# Questions on a helical minibinder for a TerB family tellurite resistance protein

The target is a bacterial TerB family tellurite resistance protein, possibly one domain of it.

Target sequence: MLDKFFALIADMAGERQETFEAGDYRVAAAALLVHVMTVDGDVAPVELAKLKIILSRGFTLGAHDTELLIEAATNAENEAVDLTTFTAVLVRKLDETERRRIVEMMWSLVLADGEAHEFEEAVVARAADLLGVPQAGAQRPEGV

Starting binder, 69 residues: PSKEEIEVMIIELELMRDRLERLIELLKDRIDNLGDDEEPEKFLFNSVISILEFMIKVIEMMIEILENQ

The two are predicted to dock like this:
């Protein structure tokens, strides 16, 4: 009932849905976050919720489009040999400022509960290095 | 509820608030594109916006309650 109500409002408002193809840089970025989130095994509901809000705000996406992005990113992450697949896309398509924002999103994910595990920190640091983000920007977002 | 369950509830409410804010923005854009002879459509869109704004206020109150747990 409520989902049909919001669907009618979205249609009335002229809301467009996104499509996420394999070459979309947002898929590569989301795949890095999926990789970090899954490095230790199964994903808890709170971790998925954190991923959703980070991607929704980071790319200005509605809830449905965020779920589509996560599905595309999960599929890409399952098919990839290593994370260089994703960092190569981001280096080609994004400037340094945009790449720094991706690293900040990764830090936001691993620090969301106030604790960063050593493995998660190592993955973010490696991703930051592959993205050419300065070491100061690769550690912890300032001002948050 | 556990600390993690409360955190999930807050995040889901924030996602819902963000969705409502996006819908309001889109509806306001539609109103800006309506002509003077489309007053019933403007009234409808403004009425929906008012409902969504009220829902946002309720969501914000719910978040505040959960944050004080």
């Amino acid at each position: 009932m409520l989902d049909k109500f919001f669907a009618l409002i979205a249609d009335m408002a002229g809301e467009r849905q996104e499509t996420f193809e394999a070459g979309d840089y947002r898929v590569a970025a989301a795949a890095l976050l999926v990789h970090v989130m899954t490095v230790d095994g199964d994903v808890a509901p709170v971790e998925l919720a954190k991923l959703k809000i980070i991607l929704s705000r980071g790319f200005t996406l509605g809830a449905h489009d965020t779920e589509l992005l996560i599905e595309a990113a999960t599929n890409a992450e399952n098919e990839a040999v290593d994370l260089t697949t994703f960092t190569a896309v981001l280096v080609r398509k994004l400037d340094e400022t945009e790449r720094r924002r991706i690293v900040e999103m990764m830090w936001s994910l691993v620090l969301a509960d106030g604790e960063a595990h050593e493995f998660e920190e190592a993955v973010v640091a490696r991703a930051a290095d592959l993205l050419g983000v300065p070491q100061a920007g690769a550690q912890r977002p300032e001002g948050v | 509820p556990s600390k993690e369950e409360i955190e999930v509830m807050i995040i889901e409410l924030e996602l819902m608030r963000d969705r409502l804010e996006r819908l309001i923005e889109l509806l306001k854009d539609r109103i800006d594109n309506l002509g003077d002879d489309e007053e019933p459509e403007k009234f409808l869109f403004n009425s929906v916006i008012s409902i969504l704004e009220f829902m946002i206020k309720v969501i914000e109150m719910m978040i505040e309650i959960l944050e004080n747990q």

Structures and outcomes alike are computed, not measured: each verdict on binding rests on how good the modelled interface looks.

## Helix 1 along F6, M12 and E15

Q: The first parent is the starting design. In its helix 1, L20 rests against the target's F6, while the side chain of R30 hydrogen-bonds to the backbone of the target's M12 and lies against A13. How would binding shift if the binder took on L to F at position 20 and R to L at position 30?

A: It would probably weaken, and by a lot; the parent stays. The model cannot settle on a reliable placement for this variant, so there are no new contacts to read. Leucine cannot make the side-chain hydrogen bond that R30 made, which may be part of the loss, but the two mutations came together and cannot be separated.

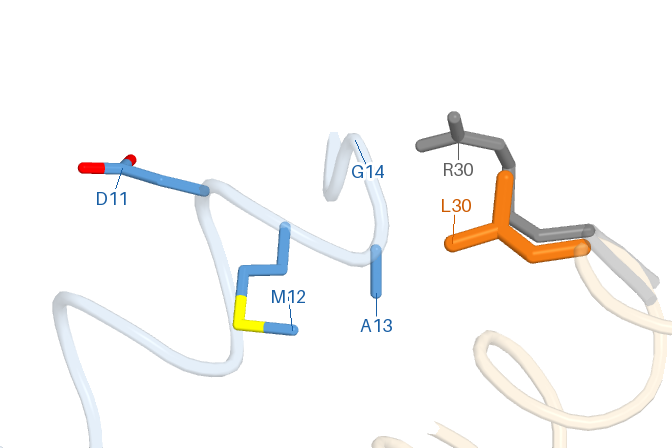
Close-up of R to L at position 30, old side chain gray and new one orange, with the target's D11, M12, A13 and G14 in blue. In every panel, a dashed line is a polar contact in that particular model; some don't hold up in repeat predictions, and the text doesn't count them.

Q: R22, also in helix 1, only grazes the target's L61 and G62. Assuming a variant with R to K at position 22 were built, would it beat the parent at binding?

A: Probably not; the two are predicted to be about even, and the parent stays. K22 makes only a glancing contact with the target's E15. One positively charged side chain replaces another where there was little contact to lose, which likely explains the small effect.

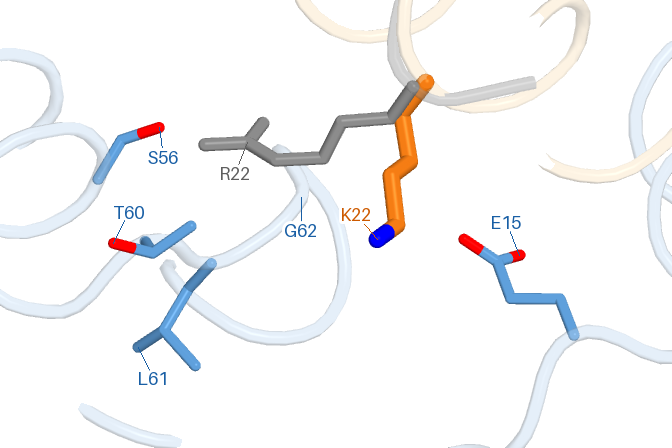
Close-up of R to K at position 22, with the target's E15, S56, T60, L61 and G62.

Q: Binder residue R19 lightly brushes the target's F6, and R22 still grazes L61 and G62. If R became Y at position 19 and H at position 22, would the result be a stronger or weaker binder?

A: Stronger, by prediction, and both mutations carry forward into a new parent. Y19 now hydrogen-bonds to the target's E15 and lies against it, and H22 hydrogen-bonds to E15 as well. Two polar partners for one acidic residue plausibly account for the gain, though the pair does not show how much each contributes.

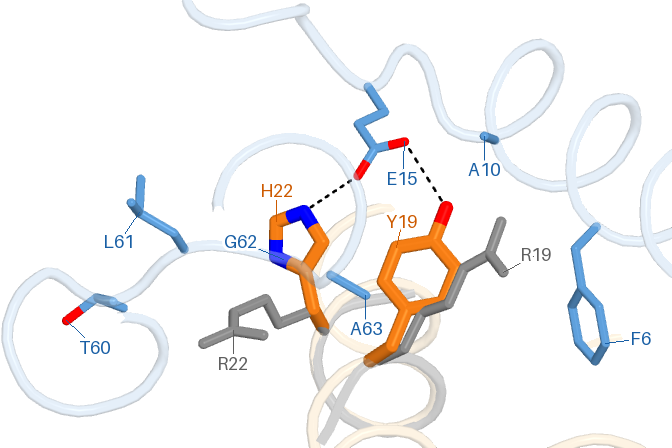
Close-up of R to Y at position 19 and R to H at position 22, with the target's F6, A10, E15, T60, L61, G62 and A63.

## Helix 2 over I9 and M12

Q: In the binder's second helix, L44 sits against the target's M12 and V48 against I9. Do L to I at position 44 and V to L at position 48 together strengthen binding?

A: No, binding is expected to stay about the same, and the parent is unchanged. I44 has a looser hold on M12, while L48 keeps its contact with I9. These are swaps among greasy side chains of similar character, which probably explains the flat result.

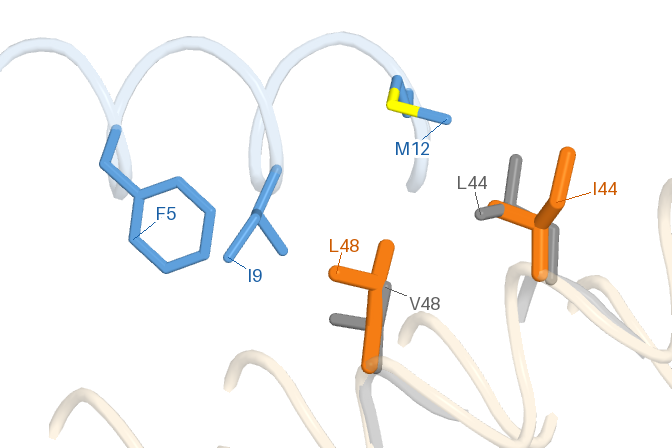
Close-up of V to L at position 48 and L to I at position 44, with the target's F5, I9 and M12.

## Helix 1, from K52 to E15

Q: L15 of the binder lies against the target's K52 and I53. Should L to M at position 15 be avoided?

A: Not necessarily; it is predicted to be neutral, and the parent stays. M15 keeps K52 and I53 and also reaches the target's A63. Methionine is about as greasy as leucine, so the exchange is a mild one, and the extra contact brings no visible benefit by itself.

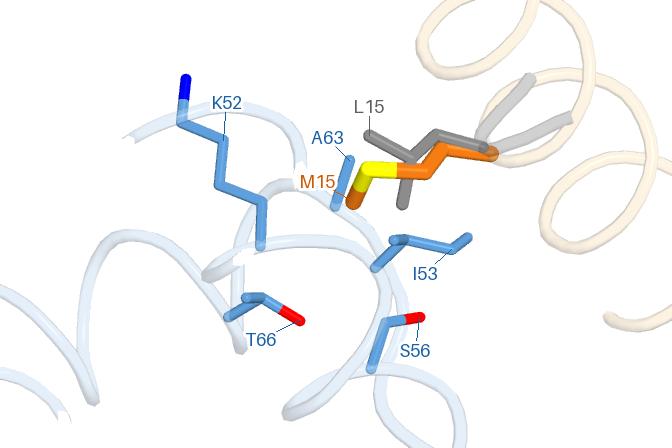
Close-up of L to M at position 15, with the target's K52, I53, S56, A63 and T66.

Q: In the parent, Y19 hydrogen-bonds to the target's E15 and rests on it, while L52 in helix 2 covers I9. How would binding shift with Y to K at position 19 and L to Y at position 52?

A: It would likely weaken severely, so the parent stays. The model finds no dependable pose, which leaves the new contacts unknown. Putting a polar hydroxyl where leucine met greasy I9 may hurt, but the lysine could equally be to blame.

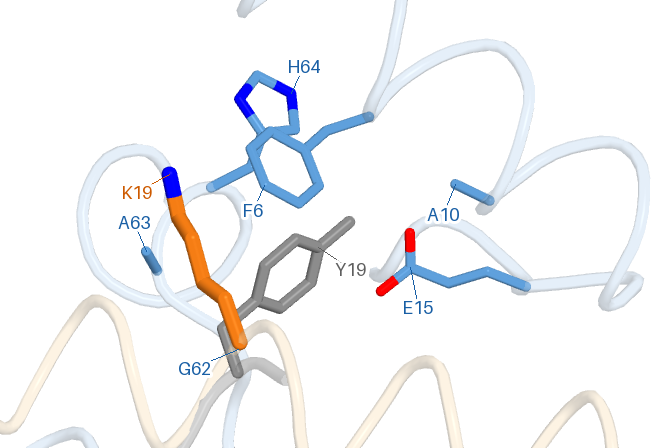
Close-up of Y to K at position 19, the variant laid onto the earlier design's pose, with the target's F6, A10, E15, G62, A63 and H64.

Q: I11 of the binder nestles against the target's A49, K50 and I53, and Y19 still engages E15. Assuming a variant with I to F at position 11 and Y to R at position 19 were built, would it outdo the parent?

A: Probably not; it is predicted to fall far short, and the parent stays. F11 touches V46, A49 and I53 but loses K50, and the binder's E7 loses its contact with V46. R19 does form a salt bridge with E15, so opposite charges there are not enough to rescue the variant. The larger ring at position 11 may fit poorly, though the pairing leaves this open.

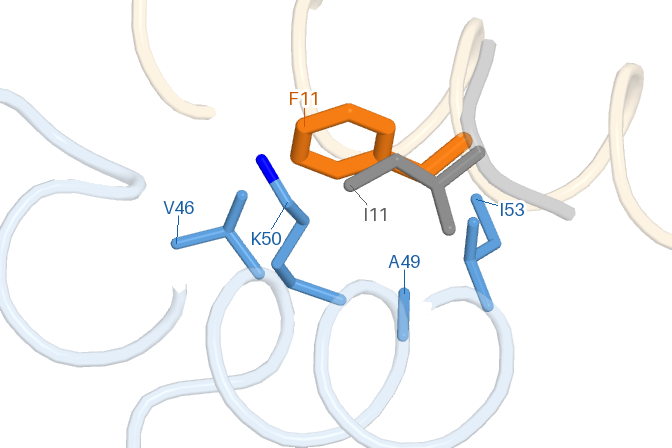
Close-up of I to F at position 11, with the target's V46, A49, K50 and I53.

Q: L15 again covers the target's K52 and I53, and L20 covers F6. If L became M at position 15 and S at position 20, would you call the result stronger or weaker?

A: Stronger, according to the model, and both mutations join the parent. M15 gains A63 as before, while S20 merely skims F6. The binder's M16 and Y19 now cover F6 instead, and Y19 also meets G62 while giving up its packing against E15. Since the methionine alone was neutral, the gain seems to need the serine; its small size may let its neighbors close in on F6.

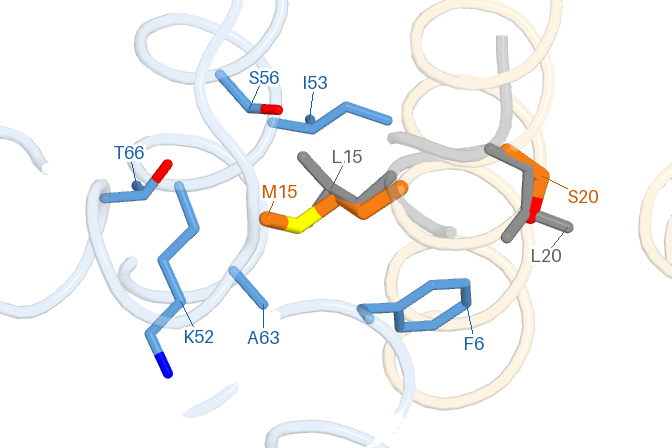
Close-up of L to M at position 15 and L to S at position 20, with the target's F6, K52, I53, S56, A63 and T66.

## Position 23, among F6, I9 and A10

Q: L23 of the binder now sits among the target's F6, I9 and A10, and R30 keeps its hydrogen bond to the M12 backbone and its contact with A13. Do L to F at position 23 and R to Y at position 30 strengthen binding?

A: No, binding is predicted to become far weaker, and the parent stays. The variant has no trustworthy modelled pose. Losing arginine's charge and length at position 30 may matter, as may the bulkier ring at position 23; the result does not divide the blame.

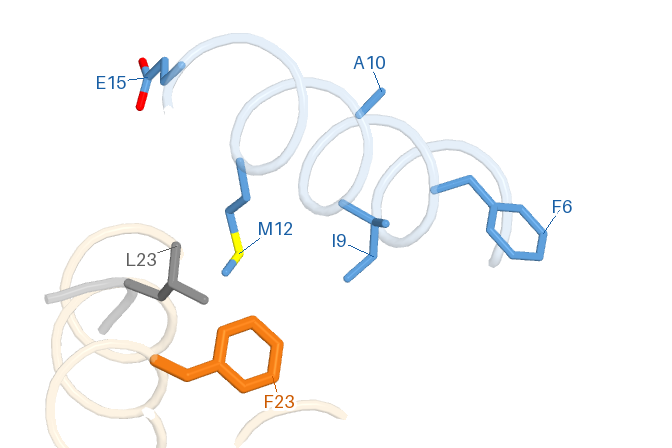
Close-up of L to F at position 23, with the target's F6, I9, A10, M12 and E15.

Q: With R30 left alone, L23 still touches the target's F6, I9 and A10. Should L to Y at position 23 be avoided?

A: Yes, binding is expected to drop, and the parent stays. Y23 keeps all three contacts and adds packing and a hydrogen bond to E15. Elsewhere, however, the binder's E7 loses its salt bridge with K50, V8 loses A49 and M15 loses A63, against a few new contacts. The larger side chain probably costs more across the interface than it earns locally.

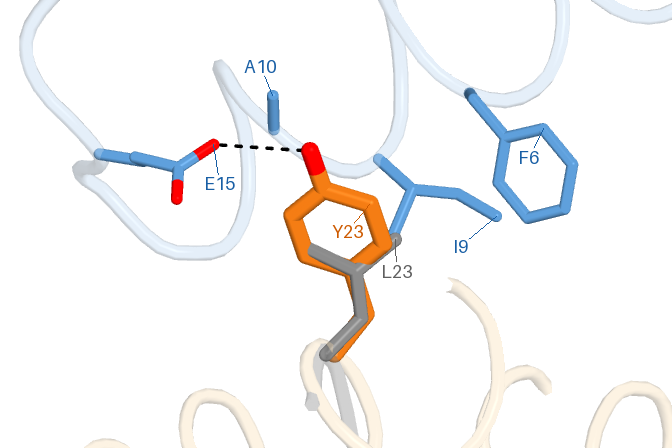
Close-up of L to Y at position 23, with the target's F6, I9, A10 and E15.

## Helix 1, from L2 to R57

Q: M15 of the binder contacts the target's K52, I53 and A63, and D18 forms a salt bridge with R57. How would binding change with M to F at position 15 and D to Y at position 18?

A: It would probably weaken greatly, so the parent stays. F15 meets I53, S56 and A63 but not K52; Y18 lies against S56 and R57; and V8 loses A49. Tyrosine cannot replace aspartate's negative charge opposite R57, a likely part of the cost, though F15 may share it.

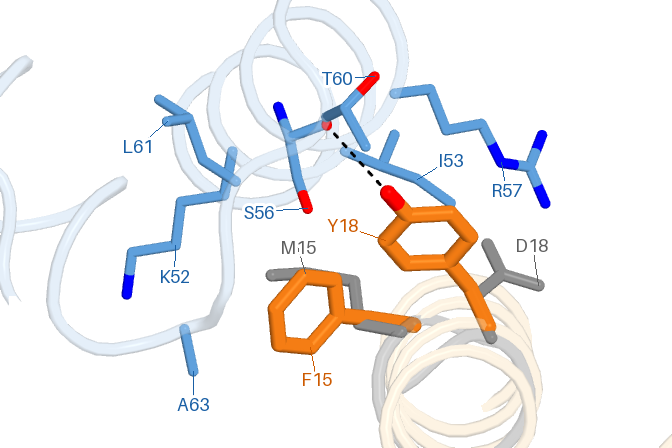
Close-up of M to F at position 15 and D to Y at position 18, with the target's K52, I53, S56, R57, T60, L61 and A63.

Q: M16 of the binder rests against the target's L2 and F6. Assuming a variant with M to D at position 16 were built, would it beat the parent?

A: Most likely, yes, and the aspartate carries forward. D16 still touches L2 and F6, and V8 picks up P45. That is little change for a clear predicted gain, so the contacts do not really explain it.

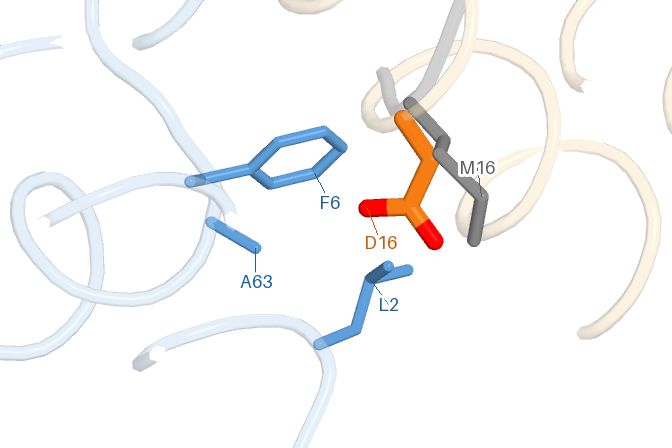
Close-up of M to D at position 16, with the target's L2, F6 and A63.

Q: I11 of the binder sits on the target's A49 and I53, and E14 just reaches I53 and R57. If I became K at position 11 and E became Y at position 14, would the binder be stronger or weaker?

A: Much weaker, by prediction, and the parent stays. The model gives no pose worth reading. Placing a charge where isoleucine met A49 and I53 is a plausible cause, but the loss of E14's negative charge near R57 cannot be ruled out.

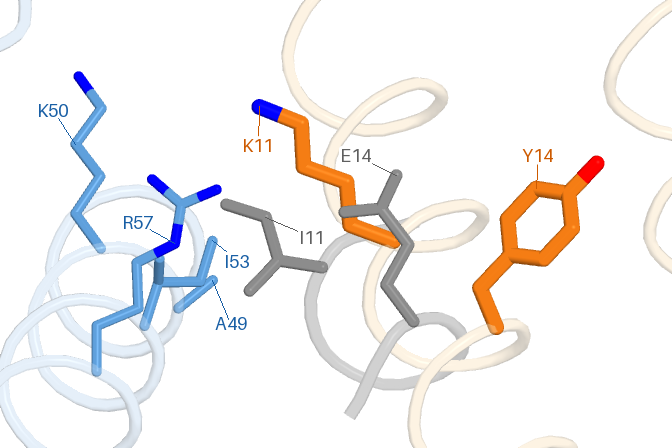
Close-up of I to K at position 11 and E to Y at position 14, with the target's A49, K50, I53 and R57.

Q: D16 now touches the target's L2 and F6. Does D to L at position 16 strengthen binding?

A: No, binding is predicted to get weaker, and the parent keeps its aspartate. L16 touches the same two residues, so the contacts again say little. Like methionine before it, leucine is uncharged and greasy, which suggests that an acidic side chain is favored here.

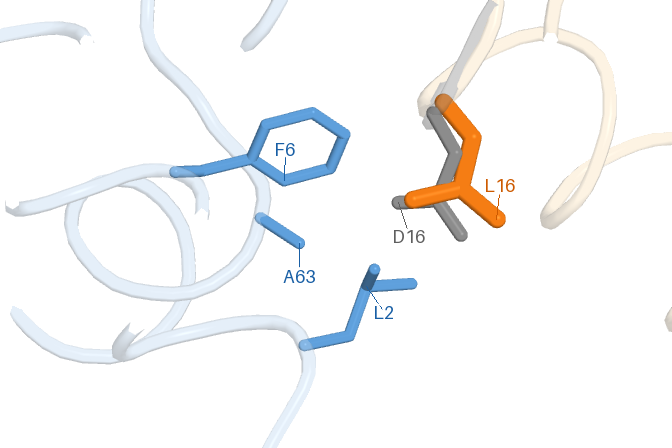
Close-up of D to L at position 16, with the target's L2, F6 and A63.

## Around F5 and R57

Q: In helix 2, I51 has a faint contact with the target's F5, and E60 has no steady contact at all. Should I to A at position 51 and E to K at position 60 be avoided?

A: Not necessarily; together they are predicted to be neutral, and the parent stays. Neither new residue holds a steady contact with the target. With so little contact there to begin with, little was probably at stake.

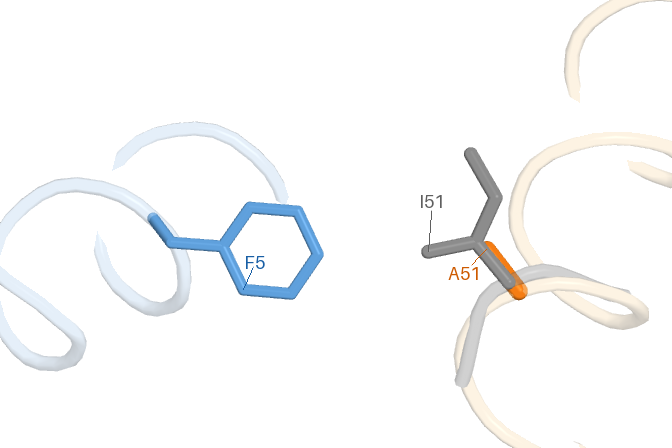
Close-up of I to A at position 51, with the target's F5.

Q: R17 of the binder sits near the target's R57, like charge beside like, and the loop residue E38 touches nothing steadily. How would binding shift with R to H at position 17 and E to D at position 38?

A: It would probably not shift, and the parent stands. H17 and D38 make no steady contact; E14 gains a salt bridge with R57, while V8 loses P45. Easing the repulsion near R57 may help a little, but any benefit does not show in the overall prediction.

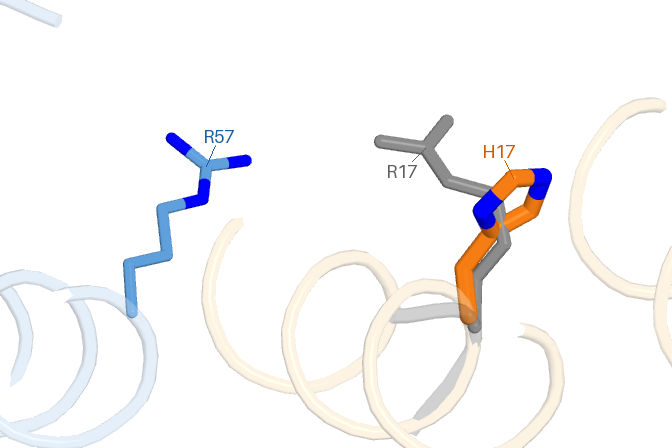
Close-up of R to H at position 17, with the target's R57.

The best design overall therefore carries Y19, H22, M15, S20 and D16, and is predicted to bind far better than the start.

Final binder: PSKEEIEVMIIELEMDRDYSEHLIELLKDRIDNLGDDEEPEKFLFNSVISILEFMIKVIEMMIEILENQ

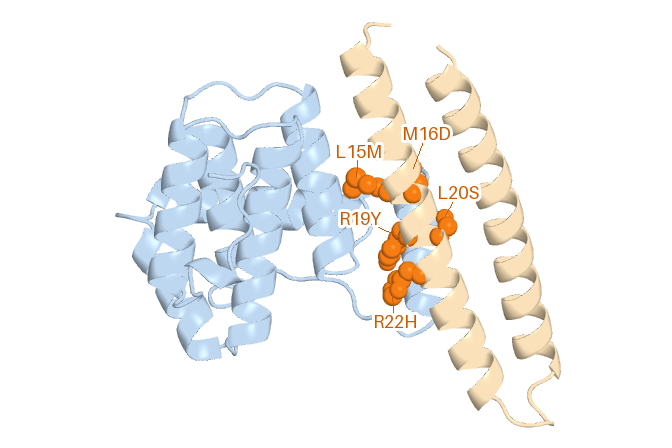
The whole final complex, target pale blue and binder pale orange, with the side chains that differ from the start as orange spheres.

## What this target wants from a binder

The predictions favor a first helix that does most of the work. At position 23, leucine suits the target's F6, I9 and A10; tyrosine alone is worse. At position 11, keep isoleucine against A49 and I53: phenylalanine and lysine both appear in much weaker variants, though always with a second mutation. Position 15 accepts leucine or methionine, while phenylalanine is suspect.

Near F6, a small serine at position 20 looks better than leucine, and aspartate at position 16 beats both methionine and leucine. Tyrosine at 19 and histidine at 22 are favored as a pair facing E15. Acidic residues suit the basic stretch, with E7 meeting K50 and D18 meeting R57, and R30 is best kept for its bond to the M12 backbone; the evidence on 18 and 30 comes only from paired mutations.

Helix 2 needs greasy side chains over I9 and M12, where modest swaps at 44 and 48 are tolerated. What to avoid, on these predictions, is added bulk in the tight first-helix positions, and trusting a new local contact without checking what the rest of the interface gives up.